Recognition of a helical surface on a Nocardiopsis DUF6247 protein

The surface that the binder covers on this DUF6247 family protein from Nocardiopsis is almost entirely helical, with nonpolar side chains set among charged and polar ones. An 81-residue minibinder lies against it through its third and fourth helices and the loop between them. All structures and binding effects described here come from computer modelling, with nothing measured.

Target sequence: MPADTPIIPQPEATPEALREAVSVLAPERLGEFQRELSRAEADQRASPGMQPLRVFSAKWSQFAALHRFPERSERMRSLEASLATEADPAKSREAIRAISDLLAEVDAEITFGARSARPNAH

Starting binder sequence: MSMDEMSEEDLLALSDEEFAEVAREMIREAREDGDEEDLELLERLLRQWLRALREGNFYGRRRVRRYMVRFIRVILAKRRR

A model of the two together, with the target as the first chain:
Amino acid sequence: MPADTPIIPQPEATPEALREAVSVLAPERLGEFQRELSRAEADQRASPGMQPLRVFSAKWSQFAALHRFPERSERMRSLEASLATEADPAKSREAIRAISDLLAEVDAEITFGARSARPNAH
Amino acid sequence: MSMDEMSEEDLLALSDEEFAEVAREMIREAREDGDEEDLELLERLLRQWLRALREGNFYGRRRVRRYMVRFIRVILAKRRR
Repeated sequence: MPADTPIIPQPEATPEALREAVSVLAPERLGEFQRELSRAEADQRASPGMQPLRVFSAKWSQFAALHRFPERSERMRSLEASLATEADPAKSREAIRAISDLLAEVDAEITFGARSARPNAH
Repeated sequence: MSMDEMSEEDLLALSDEEFAEVAREMIREAREDGDEEDLELLERLLRQWLRALREGNFYGRRRVRRYMVRFIRVILAKRRR
């Protein structure tokens, strides 16, 4: 399948850009986002070596990378659902490989999107 | 408890270090058995999981681990036959 058009470009991995992305992609999760951000900020002050703000940003960057493409999000959901009920080893392997491919795309976009260098985002 | 007796829940409960050792053992066994398709996918998933761990990508780490555990269970069930 060709890549669909993303709802938004991949946001920068800053709390401000990620909040804006969540408000567009899943506004019902803004409460969760803000509670986790407040917790990560407090933890960062208490234990900066644990890098809780980096962990927070990685989570929500992955969320945005997956959900900004409606067809990608649906394909991931469909693959996970089929895997939950699949008994055939060959079909299970194919589903897991397809999931692995999608996660690699997401990881690449998070790394590259942080530099804002892809004007024709998929 | 041996890997053959571990449930999906048991495998998910392992520490990251313990789980990495299980994954490496599954890879060694797949290599010895000549299961090239299983070997390739196990190695790919382990690389993705280790990358997520190194980068602090909690969601990627958790998701890949769930897929790895499911695949390990598929491999072990196949071996019982």

Edited residues always belong to the binder. Each design is made from and compared with the parent, the best design up to that point.

The first design has asparagine in place of Leu45, a third-helix residue that rests against target Ile96. With this edit, the complex is predicted to be far less stable. No reliable binding arrangement emerges, and the edit is dropped. A small polar amide is probably a poor partner for the hydrocarbon side chain of isoleucine.

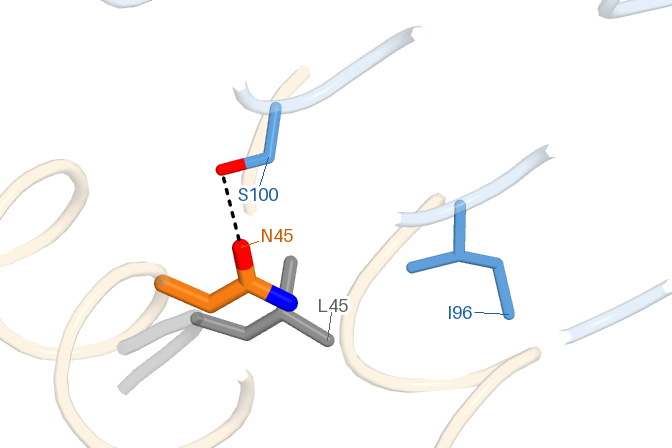
Asparagine in place of Leu45 near target Ile96 and Ser100, with the old side chain gray, the new one orange and target residues blue. Throughout, dashed lines are the polar contacts of just the one model drawn; a bond that most other predictions lack is treated as absent in the text.

The next design has glutamate in place of Lys78, which sits in the fourth helix with no lasting contact to the target. The edit is predicted to make the binder bind better. Glu78 lies against target Pro89 and forms a salt bridge with target Arg93, which loses its bridge to binder Glu37. Turning a positive charge into a negative one beside an arginine is the likely benefit. This design becomes the parent.

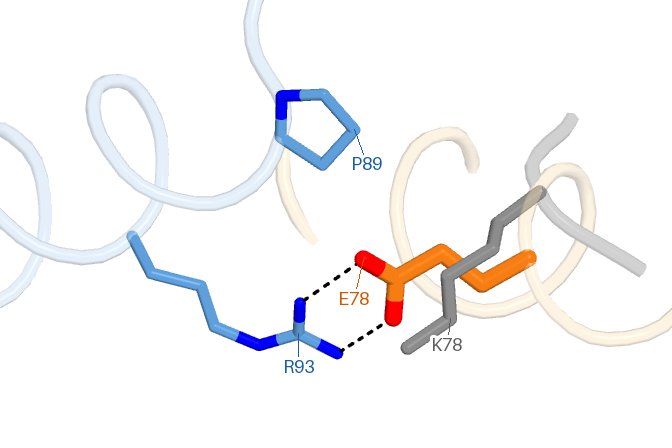
Glutamate in place of Lys78, with target Pro89 and Arg93.

Methionine in place of Glu37, alanine in place of Leu41 and isoleucine in place of Phe71 are examined together. In the parent, Glu37 has a backbone hydrogen bond to target Arg97, Leu41 touches target Ile96 and Arg97, and Phe71 touches target Arg93 and Ile96. Predicted binding is diminished. Met37 rests on Arg97, but Ala41 only grazes target Ser100 and Ile71 keeps Ile96 alone. Thinner nonpolar packing may be the cause, though no single edit can be blamed. The parent stands.

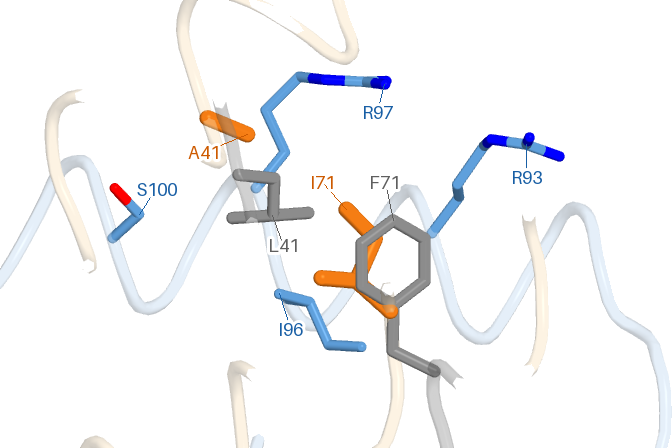
Alanine in place of Leu41 and isoleucine in place of Phe71, with target Arg93, Ile96, Arg97 and Ser100.

Another design has threonine in place of Glu55, a loop residue lying against target Ala58. In predicted binding, the variant is essentially unchanged. Thr55 only brushes Ala58, which suggests that the glutamate contributes little. The edit is not kept.

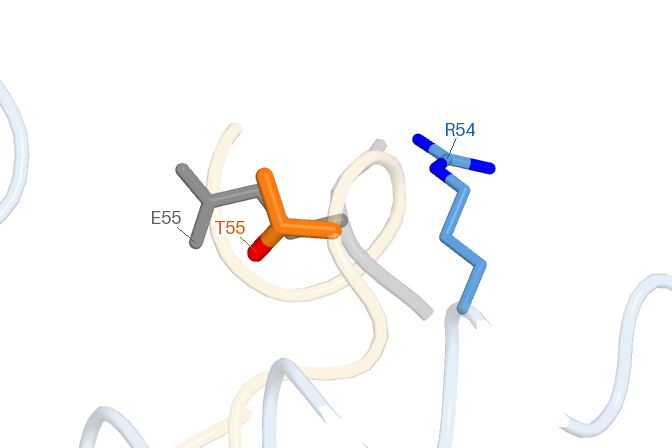
Threonine in place of Glu55 near target Arg54, with the old binder laid onto the new pose.

Histidine in place of Arg51, tyrosine in place of Arg63 and glutamate in place of Ile75 come next. Arg51 and Arg63 form salt bridges with target Asp107 and Glu80 respectively, while Ile75 hardly reaches target Arg93. With these edits, the complex is expected to be far less stable. His51 and Glu75 make only glancing contact. Tyr63 meets target Met76 and Leu103 and hydrogen bonds to Glu80, apparently without making up for the lost charge pairs. All three edits are set aside.

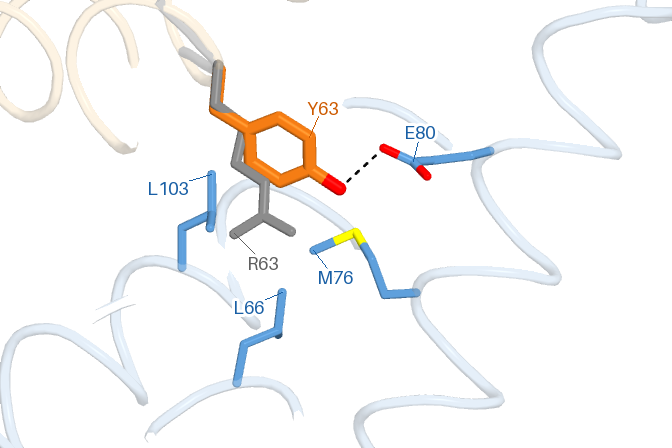
Tyrosine in place of Arg63, with target Leu66, Met76, Glu80 and Leu103 and the old binder laid onto the new pose.

A further design has phenylalanine in place of Leu41, lysine in place of Arg63 and isoleucine in place of Val74. The old residues touch the target at Ile96 and Arg97, at Glu80, and at Pro89 and Arg93, respectively. The edits make the binder bind far worse in the prediction. No dependable pose is found, so contacts cannot explain the loss, although crowding by the larger side chains at 41 and 74 is possible. The parent is retained.

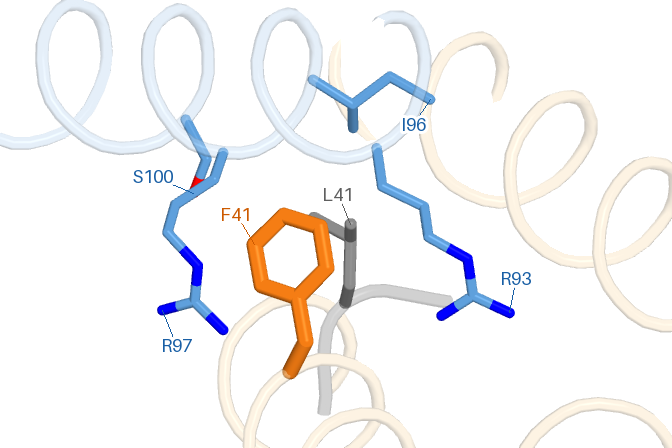
Phenylalanine in place of Leu41, with target Arg93, Ile96, Arg97 and Ser100.

Here lysine in place of Leu41 is combined with serine in place of Asn57 and lysine in place of Arg81. Leu41 covers target Ile96 and Arg97, the loop residue Asn57 hydrogen bonds to target Gln62, and Arg81 has no regular partner. Computed binding is about the same. Ser57 keeps the hydrogen bond and Lys81 stays free. Lys41 leaves Ile96 but lies along target Arg97 and Ser100 and pairs with target Asp101, perhaps an even trade. None of these edits is carried forward.

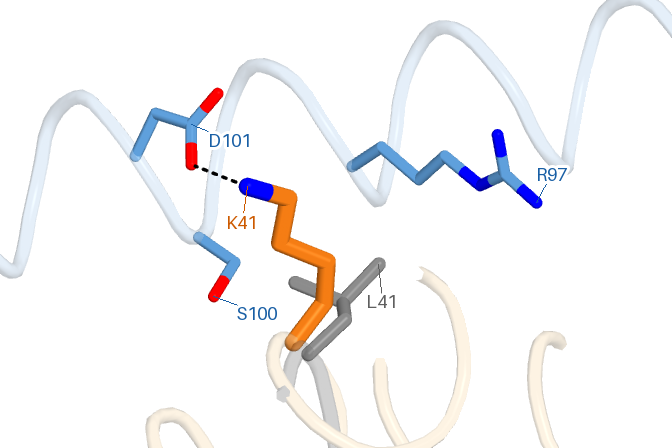
Lysine in place of Leu41, with target Arg97, Ser100 and Asp101 and the old binder laid onto the new pose.

The following design has tyrosine in place of Leu45, the neighbor of target Ile96. The variant is impaired in predicted binding. Tyr45 touches target Ile96 and Ser100 and hydrogen bonds to their backbone, but binder Leu41 loses Ile96 and binder Gln48 loses target Leu103. The ring may be too bulky for the surrounding helix to settle as before. Leucine stays.

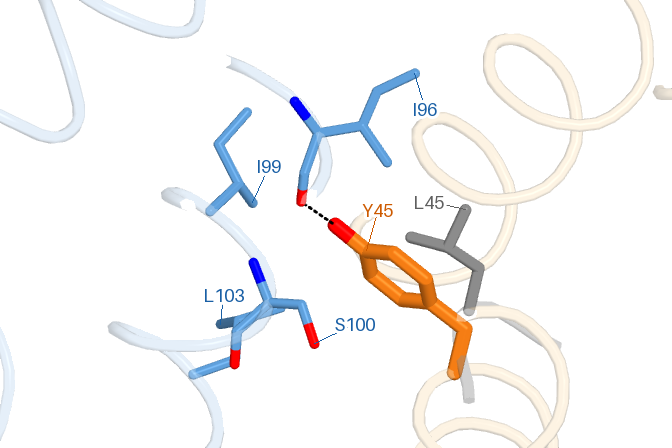
Tyrosine in place of Leu45, with target Ile96, Ile99, Ser100 and Leu103.

In the fourth helix, one design has arginine in place of Tyr67, which lies against target Glu80 and Ile99 and hydrogen bonds to Glu80. Given this edit, the modelled complex is far less stable. Arg67 touches Ile99 but forms no salt bridge with Glu80, and binder Leu41 and Leu45 both come away from target Ile96. A flexible, charged side chain probably fits this largely nonpolar site poorly. The edit is discarded.

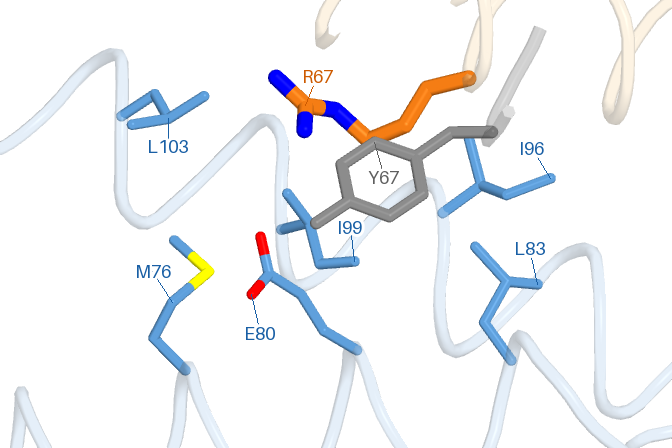
Arginine in place of Tyr67, with target Met76, Glu80, Leu83, Ile96, Ile99 and Leu103.

Phenylalanine in place of Tyr67 removes the hydroxyl that bonds to target Glu80. The binder is predicted to bind much as before. Phe67 still rests on target Glu80 and Ile99 and also reaches Leu103. Together with the arginine result, this suggests that the ring matters more than the hydrogen bond. The parent keeps its tyrosine.

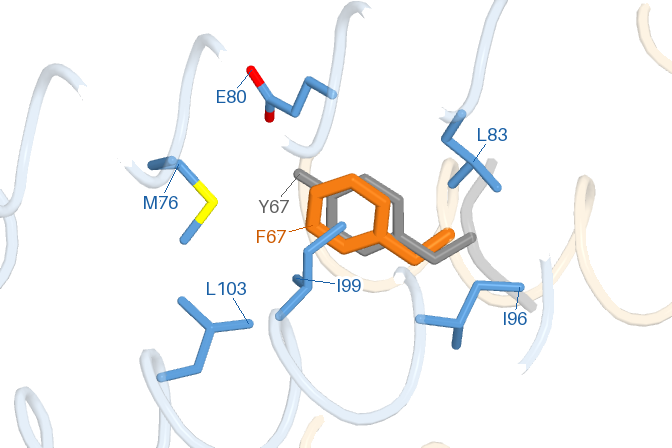
Phenylalanine in place of Tyr67, with target Met76, Glu80, Leu83, Ile96, Ile99 and Leu103.

Lysine in place of Arg44, threonine in place of Arg54 and lysine in place of Arg70 form the next design. Arg44 bonds to target Ser100 and Asp101 but sits close to the positive target Arg97. Binder Arg54 skims target Val55, and Arg70 touches target Leu83 and Ile96. Predicted binding is enhanced. Lys44 keeps the Asp101 salt bridge without the close approach to Arg97, Thr54 makes no stable contact, and Lys70 retains Leu83 and Ile96. Reduced repulsion may contribute, but the credit cannot be divided. All three edits pass into the new parent.

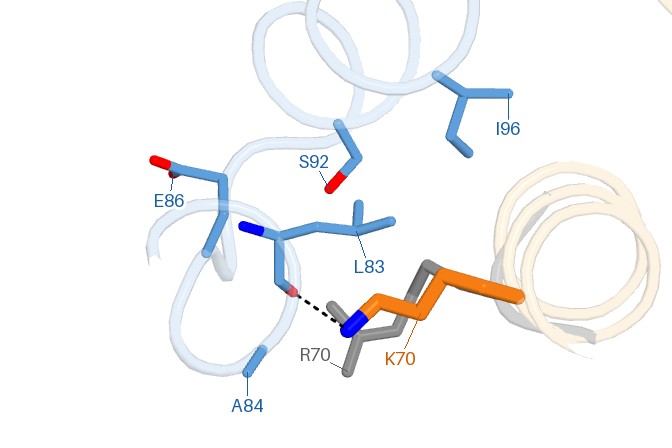
Lysine in place of Arg70, with target Leu83, Ala84, Glu86, Ser92 and Ile96.

Another design has tyrosine in place of Leu41, tyrosine in place of Gln48 and leucine in place of Gly56. Leu41 touches target Ile96 and Arg97, Gln48 hydrogen bonds to the side chain and backbone of target Ser100, and Gly56 lightly meets target Val55, Ala58 and Lys59. In predicted binding, the variant is severely impaired. Tyr41 reaches target Asp101, Tyr48 turns to target Gln62, Leu103 and Asp107, and Leu56 rests on Val55. The bonds from position 48 to Ser100 vanish and binder Leu45 leaves Ile96, so the combined bulk may displace the third helix. The parent stands.

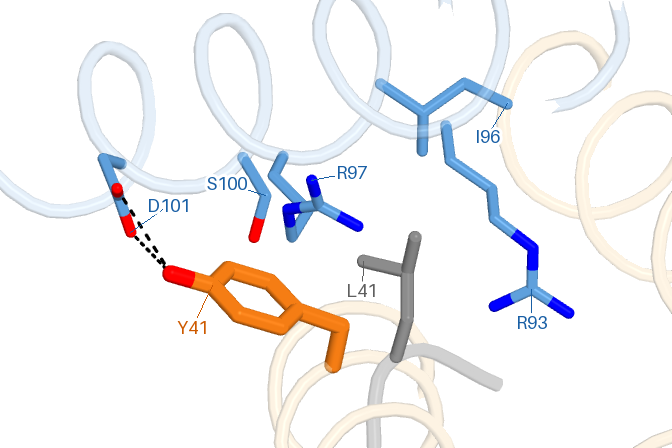
Tyrosine in place of Leu41, with target Arg93, Ile96, Arg97, Ser100 and Asp101.

In the loop, the next design has methionine in place of Asn57, which touches and hydrogen bonds to target Gln62. With this edit, the complex is predicted to be more stable. Met57 lies against Gln62 without the hydrogen bond, and binder Arg63 loses its salt bridge to target Glu80. These contacts do not explain the gain, though the longer nonpolar side chain may help seat the loop. This design becomes the parent.

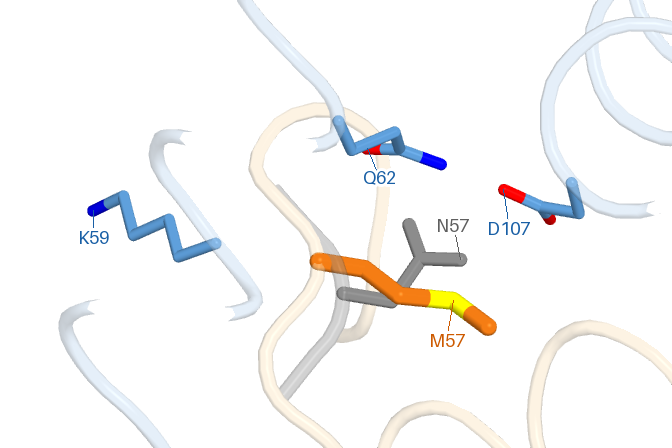
Methionine in place of Asn57, with target Lys59, Gln62 and Asp107.

A further design has glutamate in place of Tyr59. In the current parent, this loop residue nestles among target Leu66, His67, Met76 and Leu103, hydrogen bonding to His67 and, through its backbone, to target Gln62. The edit is expected to make the binder bind far worse. Glu59 instead pairs with target Arg29 and Lys59, close to the like-charged target Glu32, while binder Phe58 loses target Arg29, Lys59 and Trp60. The new salt bridges seem a poor exchange for aromatic packing, and tyrosine stays.

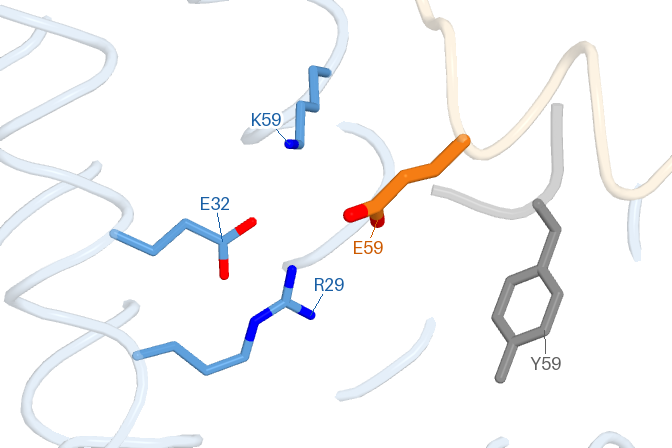
Glutamate in place of Tyr59, with target Arg29, Glu32 and Lys59 and the old binder laid onto the new pose.

Here methionine in place of Leu41, phenylalanine in place of Tyr59 and alanine in place of Glu78 are examined. Leu41 now touches target Arg97, Tyr59 occupies its pocket beside target His67, and Glu78 pairs with target Arg93. Computed binding is greatly diminished. The binder shifts: Met41 spans target Arg93, Ile96 and Arg97, Phe59 only brushes target Gln62, and Ala78 keeps target Pro89 without the salt bridge. Losing the tyrosine hydroxyl, the acid or both may unseat it. The edits are dropped.

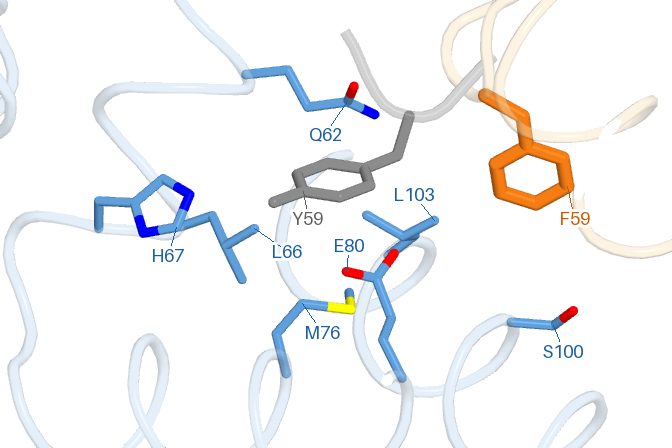
Phenylalanine in place of Tyr59, with target Gln62, Leu66, His67, Met76, Glu80, Ser100 and Leu103.

Glutamate in place of Asp4, tyrosine in place of Ala52 and valine in place of Glu55 alter residues with no persistent target contact in this parent. The variant's predicted binding is impaired. Glu4 stays free, Tyr52 hydrogen bonds to target Gln62 and Asp107, and the Val55 backbone bonds to target Arg54. Binder Phe58, however, loses target Arg29, Lys59 and Trp60, which may outweigh the additions. The parent is retained.

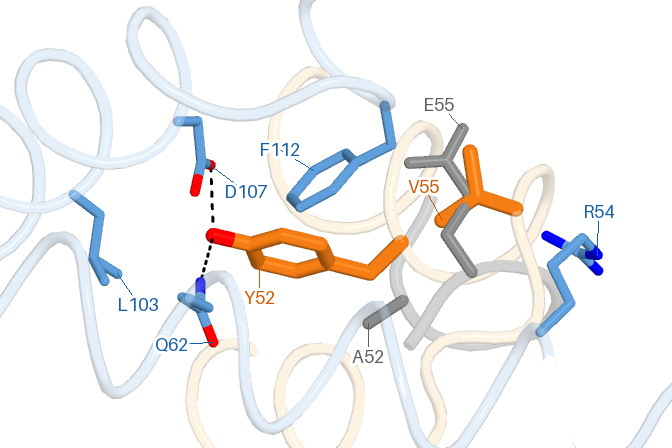
Tyrosine in place of Ala52 and valine in place of Glu55, with target Arg54, Gln62, Leu103, Asp107 and Phe112.

Tyrosine in place of Ala52 and valine in place of Glu55 are then joined by alanine in place of Arg61, a fourth-helix residue that also lacks a target partner. With these edits, the modelled complex is less stable. Tyr52 and Val55 make the same bonds as before, Val55 adds target Phe112, and Ala61 remains free. Binder Phe58 loses the same contacts, suggesting that one or both of the shared edits disturb the loop. None is kept.

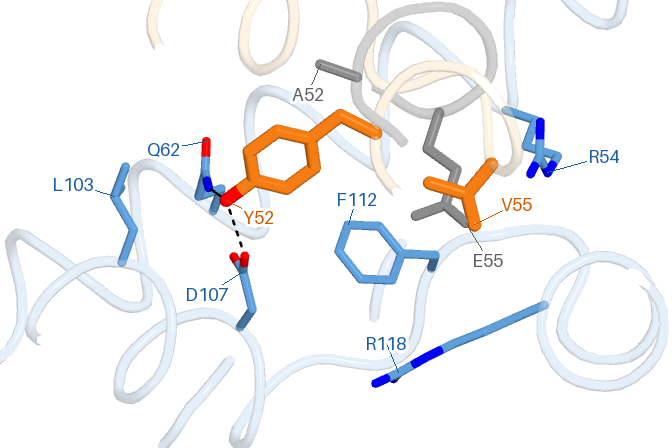
Tyrosine in place of Ala52 and valine in place of Glu55, with target Arg54, Gln62, Leu103, Asp107, Phe112 and Arg118.

Another design has alanine in place of Leu39, a third-helix residue that does not engage the target. The edit is predicted to make the binder bind worse. Ala39 makes no contact either, yet binder Tyr59 loses target His67 and binder Lys70 loses target Ile96. The effect appears indirect, perhaps through weaker packing within the binder. Leucine stays.

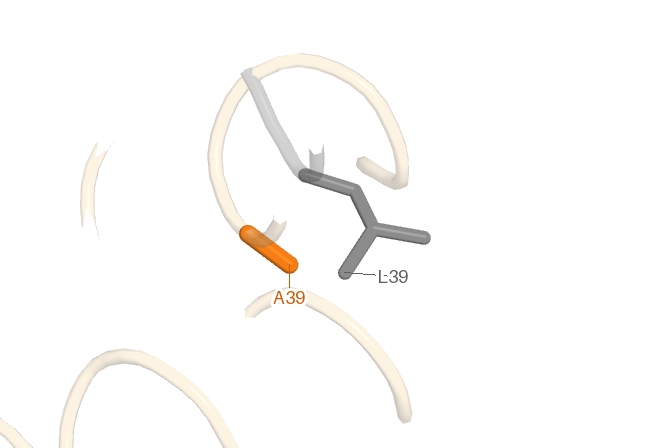
Alanine in place of Leu39, with no target residue near enough to be drawn.

The best design overall is therefore the one that introduces methionine in place of Asn57. It also carries Glu78, Lys44, Thr54 and Lys70, and is predicted to bind far better than the starting binder, with a confidently modelled interface.

Final binder sequence: MSMDEMSEEDLLALSDEEFAEVAREMIREAREDGDEEDLELLEKLLRQWLRALTEGMFYGRRRVRRYMVKFIRVILAERRR

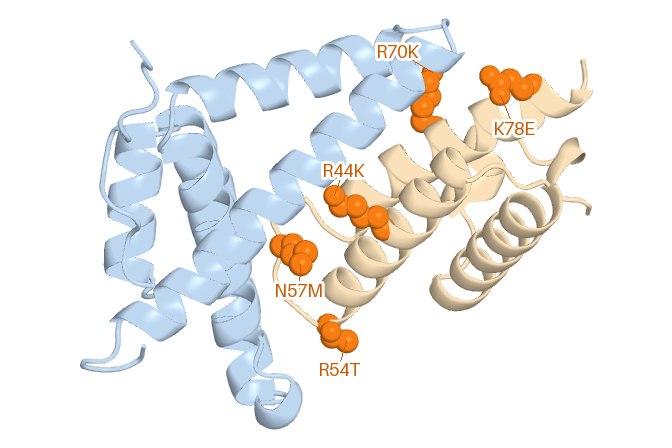
The whole final complex, with the target pale blue, the binder pale orange and side chains that differ from the start as orange spheres.

For this target, the predictions favor nonpolar cover of its Ile96 and Ile99, with leucine at binder position 45, an aromatic ring at 67, and Phe71 alongside. In the binder's loop they favor Met57, Phe58 against target Trp60 and its neighbors, and Tyr59 in the pocket formed by target Leu66, His67, Met76 and Leu103. Around these, the preferred design places an acid at 78 facing target Arg93, lysine at 44 facing target Asp101, and glutamine at 48 bonded to target Ser100. The predictions disfavor a small polar residue or a bulky ring at 45, arginine at 67, glutamate at 59 and alanine at 39. Less certainly, since these came in combinations, they disfavor rings at 41 and the pairing of Tyr52 with Val55. New hydrogen bonds and salt bridges seldom appear to repay the loss of well-seated nonpolar side chains.